The target, a bacterial protein of the polyketide cyclase/dehydrase and lipid transport family: MEIISESAATAIINAPIDSINLSEWLFNLKSHEYQACSKGHIAAGNSISTDGKRMSINVEQVADTLLVQHYIEETGEKDYCKVISNSDSFSPFGRTKLGIIWEIKVEKHTDKNSQFTNIVKVLMTDEFSSLLKTAGILDLTPVKTSMTQNVTAHNQEETPLFAKDIEIKALSGVWKNNN

The starting design, a 65-residue minibinder: MKLTDSQKALYDVLKAMKEKGFSNEEIIEILMSGDPAYVKNALKIPDGKILSKEELIKEIEKLLS

Folding the sequences together gives this model.
């Protein structure tokens, strides 16, 4: 599957790396906490997928596009979490599907703080390719450029706010027994 | 009335999508096509019980009321 957009942002978490558990954070994030991390974050919910994997539902507005995402755990470690969604996307072009890979990681920065990295990759789907063809769009460069700008701006907004939510929870000690 | 965390999350999703102009039928189709466990777990539908589209719409309407 072709990557049509990729963005990454970093922020510092002022907590020791051993106090952080990214997979527990992602799969226990409450809807109101998610809403506080971006103007476009609308709702979130946690569940278990049909195949027994952890699942996080995220509804968000990114520029002119509404996304309904069913993020399913691919990798869930304390310092690295990867989730994948075949998301429903609603834009002025119409409804389609986008493959979205969301990856978060932490690395030790000092004994007292950690670097958080938030990565989003958007993948082409047969549905989106067909939608663009029906709309008469043959050159994908403007679409990729616009999508990358919008996703990057959103990623830059949410990343420090996600980092702050993780920091607060890490310093509360909630994950110290989840080594 | 008092909602569980999973019911509250489903309610927020339903409300948001209704405000964007989706019908209840469209919302159910989208959520069930993504992964049916999300709706079923929040509504506490037992494994193996199959609800019709109309029955799912009624359950969603109860949650929104």
């Amino acid at each position: 599957m072709e990557i049509i957009s990729e963005s990454a942002a970093t922020a510092i978490i002022n907590a020791p790396i051993d106090s952080i558990n990214l997979s527990e954070w992602l799969f226990n994030l409450k809807s109101h906490e998610y809403q506080a991390c971006s103007k476009g974050h609308i709702a979130a919910g946690n569940s278990i997928s049909t195949d027994g994997k952890r699942m996080s539902i995220n509804v968000e507005q990114v520029a002119d596009t509404l996304l309904v995402q069913h993020y399913i755990e691919e990798t869930g470690e304390k310092d690295y979490c990867k989730v994948i969604s075949n998301s429903d996307s609603f834009s002025p072009f119409g409804r389609t599907k986008l493959g979205i890979i969301w990856e978060i990681k932490v690395e030790k920065h000092t004994d007292k703080n950690s670097q958080f990295t938030n990565i989003v990759k958007v993948l082409m789907t047969d549905e989106f390719s067909s939608l663009l063809k029906t709309a008469g769009i043959l050159d994908l460069t403007p679409v990729k450029t616009s999508m990358t700008q919008n996703v990057t701006a959103h990623n830059q907004e949410e990343t420090p706010l996600f980092a702050k939510d993780i920091e607060i929870k890490a310093l509360s000690g909630v994950w110290k027994n989840n080594n | 009335m008092k909602l569980t965390d999973s019911q509250k999350a489903l309610y927020d999703v339903l409300k948001a999508m209704k405000e964007k102009g989706f019908s209840n039928e469209e919302i159910i189709e989208i959520l069930m096509s993504g992964d049916p466990a999300y709706v079923k777990n929040a509504l506490k539908i037992p494994d193996g019980k199959i609800l019709s589209k109309e029955e799912l719409i009624k359950e969603i309407e109860k949650l929104l009321s």

The site lay mostly on the target's strands. It offered a nonpolar surface (M55, I57, V59, L66, V68, F90), a stretch rich in hydroxyl groups (S47, S49, T50) and charged residues (D88, R95, K97). The binder met it with three helices and their connecting loops.

All structures and binding effects described here were inferred by computation, not observed. Each design was made from, and compared with, the best one so far, called the parent sequence.

## Design 1: L31K

L31, in the binder's second helix, only grazed target V68 and H70. The predicted binding call for L31K was a loss. The lysine made marginal contact with the same residues and I57, while binder D35 and Y38 lost packing on target T50 and G45, respectively. A charge beside this largely nonpolar surface may have given up water without finding a partner.

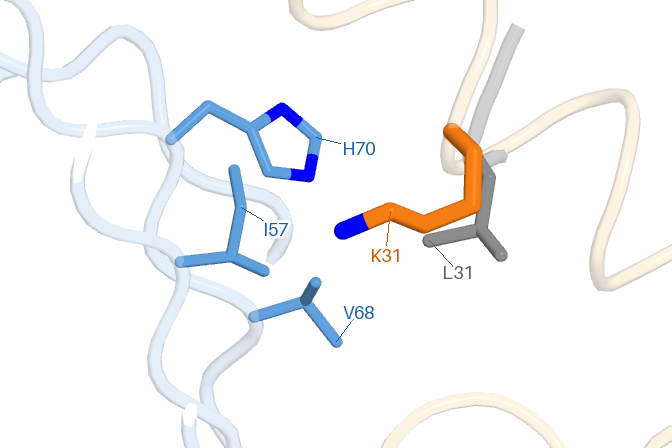
L31K near target I57, V68 and H70, with the old side chain gray, the new one orange and target residues blue. Each close-up shows one of several predicted models, with close polar atoms joined by dashes; only those that persist from model to model count as bonds in the text.

## Design 2: E29Q

Binder E29, also in helix 2, formed a salt bridge with target R95. When it came to E29Q, predicted binding stayed about where it was, and the parent sequence was retained. Glutamine hydrogen-bonded to R95, suggesting that a neutral polar partner could stand in for the charge.

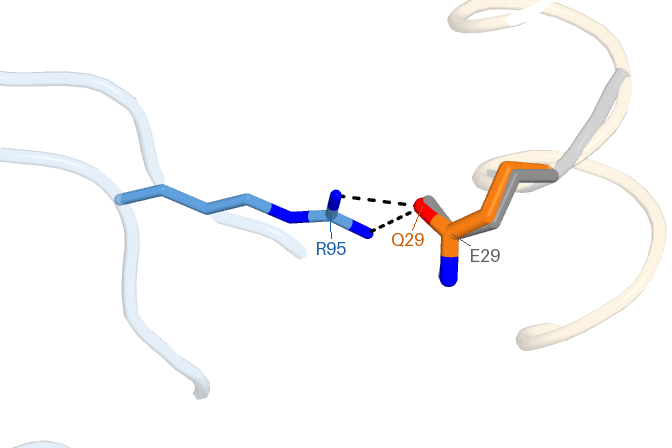
E29Q beside target R95.

## Design 3: I30P

The binder's next residue, I30, rested against target V68, D88 and F90. With I30P in place, modelled binding stayed roughly level, and the replacement was not kept. Proline touched the same residues, and binder S33 gained a hydrogen bond to target K97. Proline often strains a helix, but its nonpolar ring apparently preserved enough packing here.

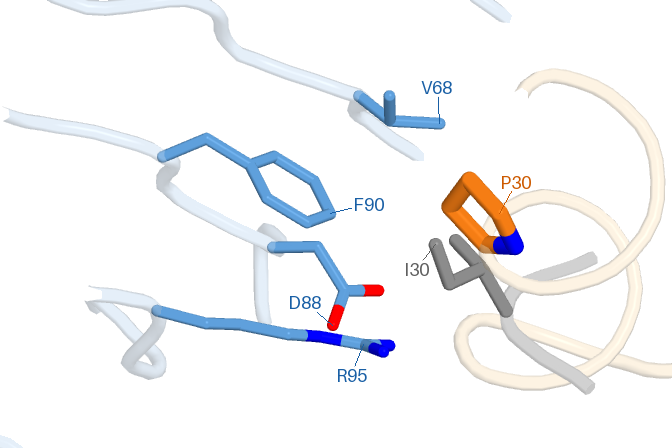
I30P with target V68, D88, F90 and R95.

## Design 4: Y38R

Y38, in the binder's third helix, lay against target G45, S47 and I57. Introduced into the parent sequence, Y38R produced a large loss in predicted binding. The binder could no longer be placed reliably, so its new contacts were unknown. Arginine probably removed useful aromatic packing while bringing a charge to a poorly suited surface.

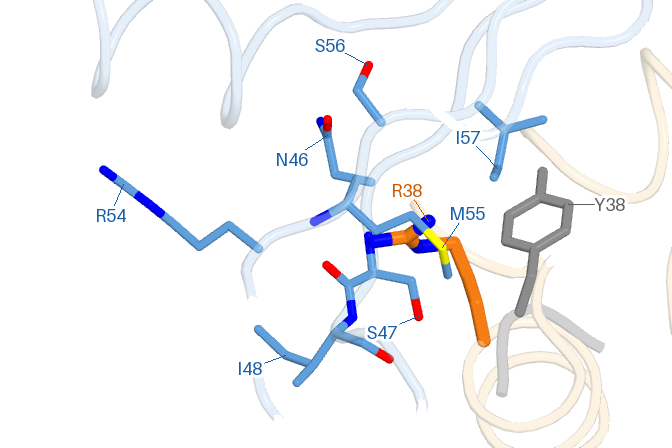
Y38R laid onto the parent's pose, with target N46, S47, I48, R54, M55, S56 and I57.

## Design 5: A37S

Binder A37, in helix 3, touched target S49. The computed call for A37S was essentially no change, so alanine stayed. Serine kept that contact and added hydrogen bonds to the backbone and side chain of target T50. These may merely have repaid the cost of breaking similar bonds to water.

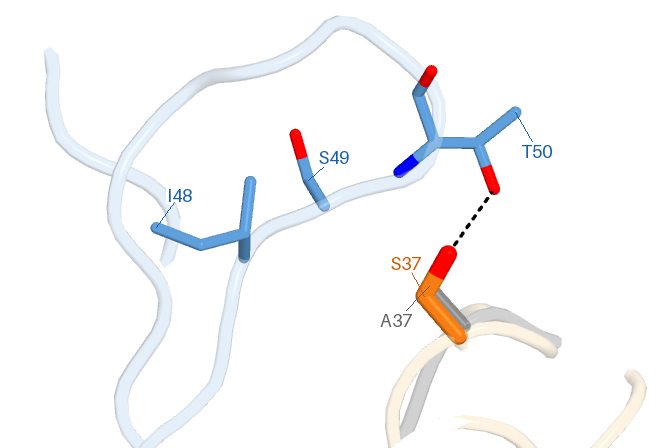
A37S next to target I48, S49 and T50.

## Design 6: A9V and I30Q

Binder A9, in helix 1, sat against target G45, while I30 covered target V68, D88 and F90. For A9V and I30Q together, predicted binding got worse.

Valine added contact with target I57. Glutamine kept packing on target D88 and F90 and formed hydrogen bonds with D88, the T96 backbone and, through its own backbone, K97, but it left V68. Binder F22 also lost target L66. Lost nonpolar packing may have outweighed the new contacts, though neither replacement could be blamed alone.

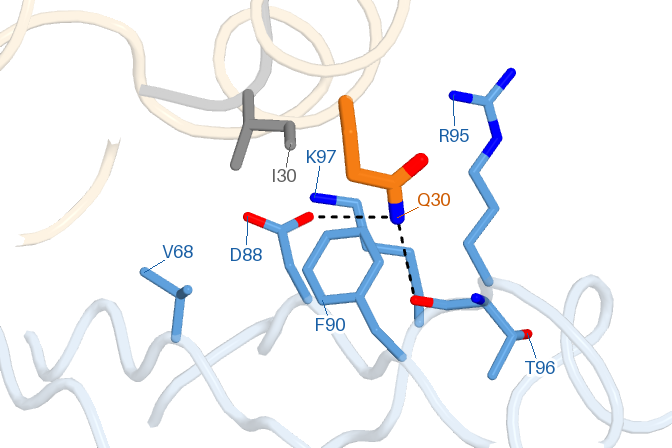
I30Q among target V68, D88, F90, R95, T96 and K97.

## Design 7: D35L

D35, in the loop before the binder's third helix, nestled against target S49, T50 and M55, hydrogen-bonding to the backbone and side chain of T50. With D35L in place, predicted binding fell. Leucine lost these contacts and only brushed target H70. The binder also lost the E29 salt bridge, the A37 packing and the bond from N41 to target S47. Leucine's side chain cannot accept hydrogen bonds, so it probably released a loop that had positioned the neighbouring helices.

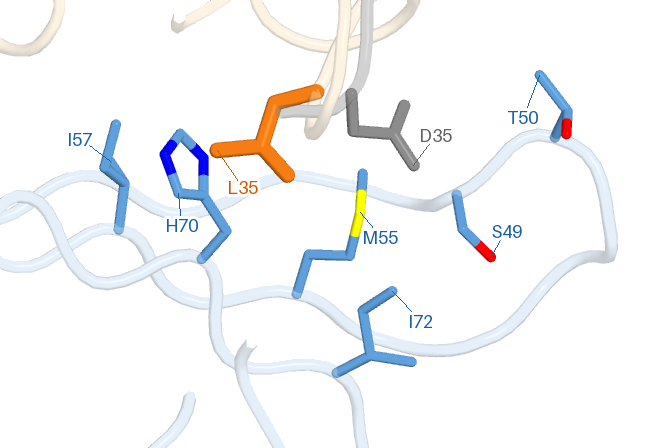
D35L with target S49, T50, M55, I57, H70 and I72.

## Design 8: M32Q

Binder M32, in helix 2, had no lasting contact with the target. Introduced into the parent sequence, M32Q produced a gain in predicted binding and was carried forward.

Glutamine made no persistent contact either. Elsewhere, hydrogen bonds appeared from binder S6 to the target's N46 backbone, from D12 to target Q35 and from S33 to target K97, while Y38 lost target G45. A polar residue may have suited a position outside the interface, but direct contacts did not explain the gain.

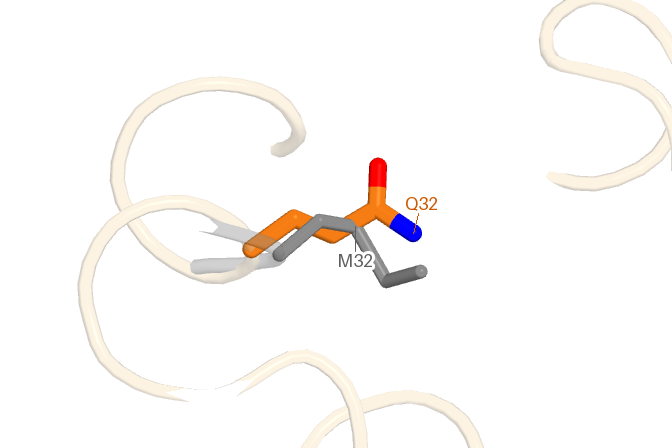
M32Q, with no target residue close enough to draw.

## Design 9: M17Y

Binder M17, in helix 1, leaned on target V68. The predicted binding call for M17Y was a loss. Tyrosine still reached V68, but hydrogen bonds disappeared between binder D12 and target S31 and Q35, and between binder K20 and target Q61. The bulky, rigid ring may have nudged helix 1 away from its polar partners.

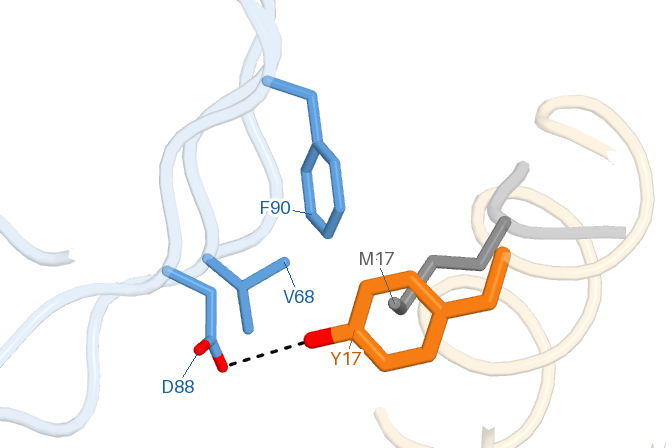
M17Y near target V68, D88 and F90, with the old binder laid onto the new pose.

## Design 10: Y38F

In the current parent sequence, Y38 packed against target I57. When it came to Y38F, modelled binding got better, and this design became the parent sequence.

Phenylalanine kept the I57 contact. Binder A9 and D12 gained packing on target G45 and S31, respectively, although hydrogen bonds to target N46, Q35 and H70 were lost. Read alongside Y38R, this suggested that the aromatic ring was the useful part, and that a hydroxyl or a charge was a burden here.

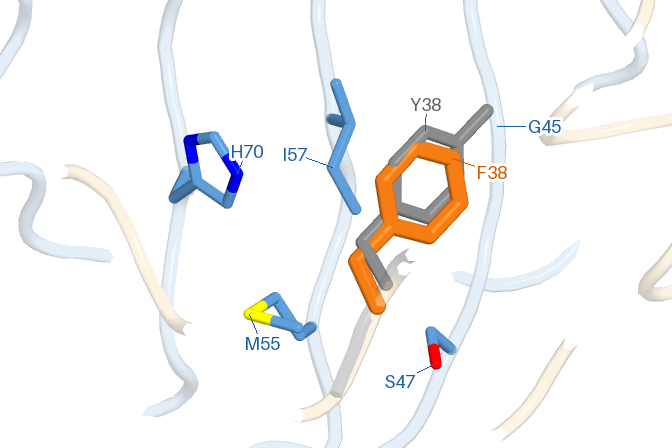
Y38F with target G45, S47, M55, I57 and H70.

## Design 11: D12E and A16E

In the binder's first helix, D12 touched target S31, and A16 just reached target I42 and A43. With D12E and A16E in place, predicted binding fell. E12 still met S31, and E16 now pressed against I42. A carboxylate beside that nonpolar side chain was a plausible cost, but the replacements were not tested separately.

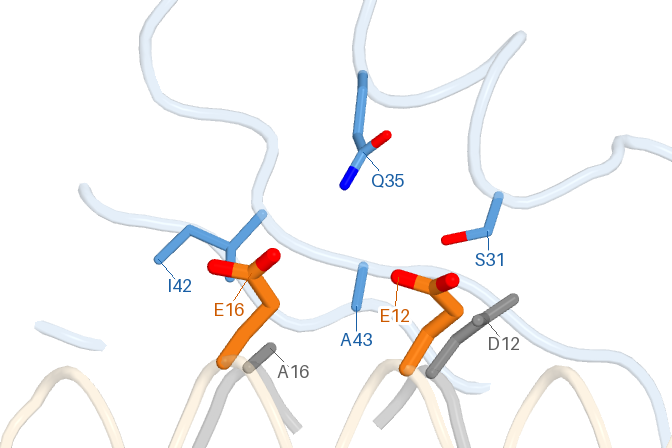
D12E and A16E near target S31, Q35, I42 and A43.

## Design 12: M17L and K44G

Binder M17 contacted target V68, while K44, in a binder loop, had no stable partner on the target. Introduced together, M17L and K44G produced a gain in computed binding, and both entered the parent sequence.

Leucine only skimmed target V59, L66 and V68, and glycine made no lasting contact, so the contacts offered little explanation. Leucine may have fitted more easily than methionine or tyrosine, or glycine may have relaxed the loop. Neither could be credited alone.

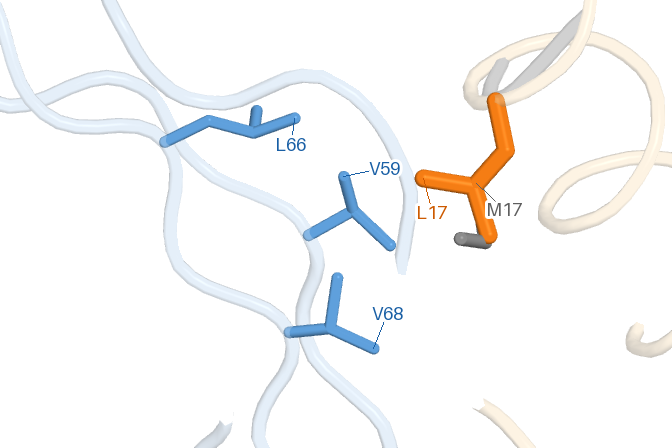
M17L beside target V59, L66 and V68.

## Design 13: F22W

F22, in the loop after the binder's first helix, lay on target L66 and F90. The predicted binding call for F22W was a loss. Tryptophan kept both partners, but binder I30 lost its packing on target D88, which gained a hydrogen bond from binder S33. The larger ring may have shifted how helix 2 sat on the target.

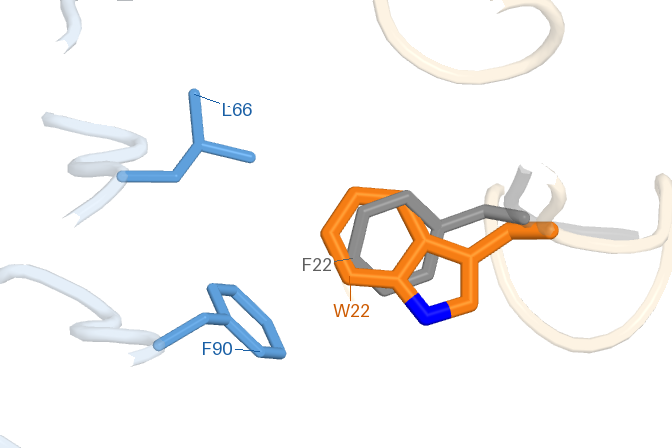
F22W against target L66 and F90.

## Design 14: N41A

Binder N41, in helix 3, hydrogen-bonded to target S47 and the backbone of target I48. For N41A, predicted binding got far worse. Alanine scarcely reached S47. New packing of binder F38 on S47 and a bond from the binder's L31 backbone to target H70 did not compensate. The asparagine amide, able both to donate and to accept hydrogen bonds, had probably fastened the helix to this strand.

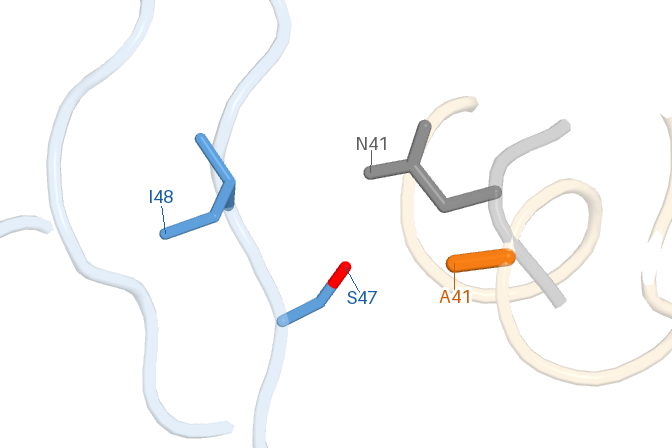
N41A next to target S47 and I48.

## Design 15: D12N

Binder D12 rested on target S31 and, in this comparison, also hydrogen-bonded to it. With D12N in place, predicted binding stayed about level, and aspartate was retained. Asparagine kept the packing without the hydrogen bond, while binder F38 gained contact with target S47. Neither the charge nor that bond seemed essential.

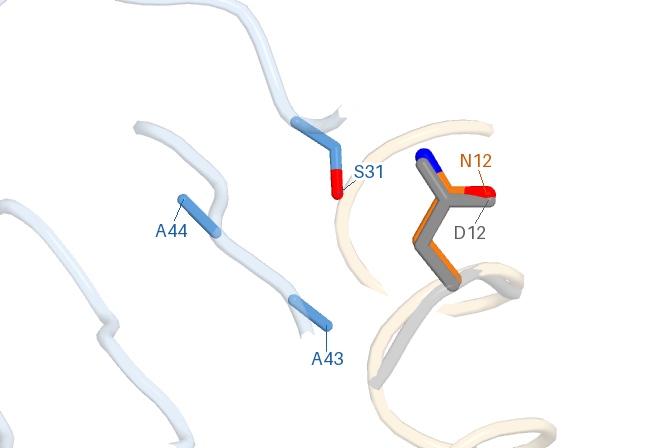
D12N near target S31, A43 and A44.

## The final design

The best design overall was design 12, which carried M17L, M32Q, Y38F and K44G. It was predicted to bind far better than the starting design, with a confidently modelled interface.

Its sequence: MKLTDSQKALYDVLKALKEKGFSNEEIIEILQSGDPAFVKNALGIPDGKILSKEELIKEIEKLLS

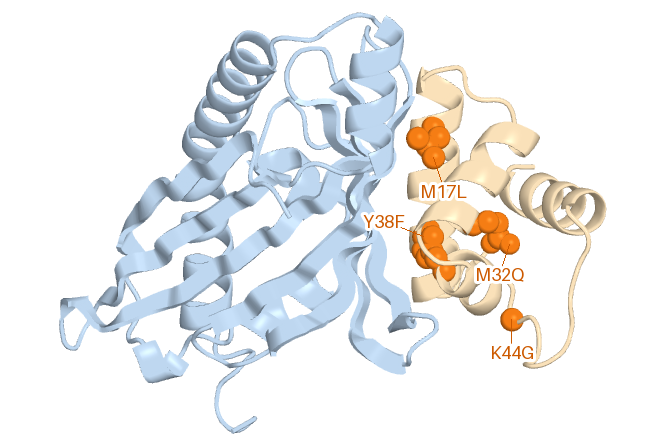
The final complex, with the target pale blue, the binder pale orange and side chains that differ from the start as orange spheres.

The predictions favored polar anchors along the target's S47 to T50 stretch: an amide at binder position 41 and an aspartate at 35, each bonding to target backbone as well as a hydroxyl. Between them, position 38 did best with a plain aromatic ring against target I57.

On the target's V59, L66, V68 and F90 surface, the favored binder offered nonpolar side chains without excess bulk: V13 (never varied), L17, F22 and I30. Outside the interface it carried glutamine at 32 and glycine at 44, the latter tested only with L17. Binder positions 12 and 29 tolerated neutral amides, 30 tolerated proline and 37 tolerated serine.

The predictions argued against nonpolar replacements at binder positions 35 and 41, positive charges at 31 and 38, and bulkier aromatic residues at 17 and 22. They also disfavored A9V with I30Q, and D12E with A16E. Added hydrogen bonds did not reliably improve predicted binding, whereas removing either polar anchor weakened it.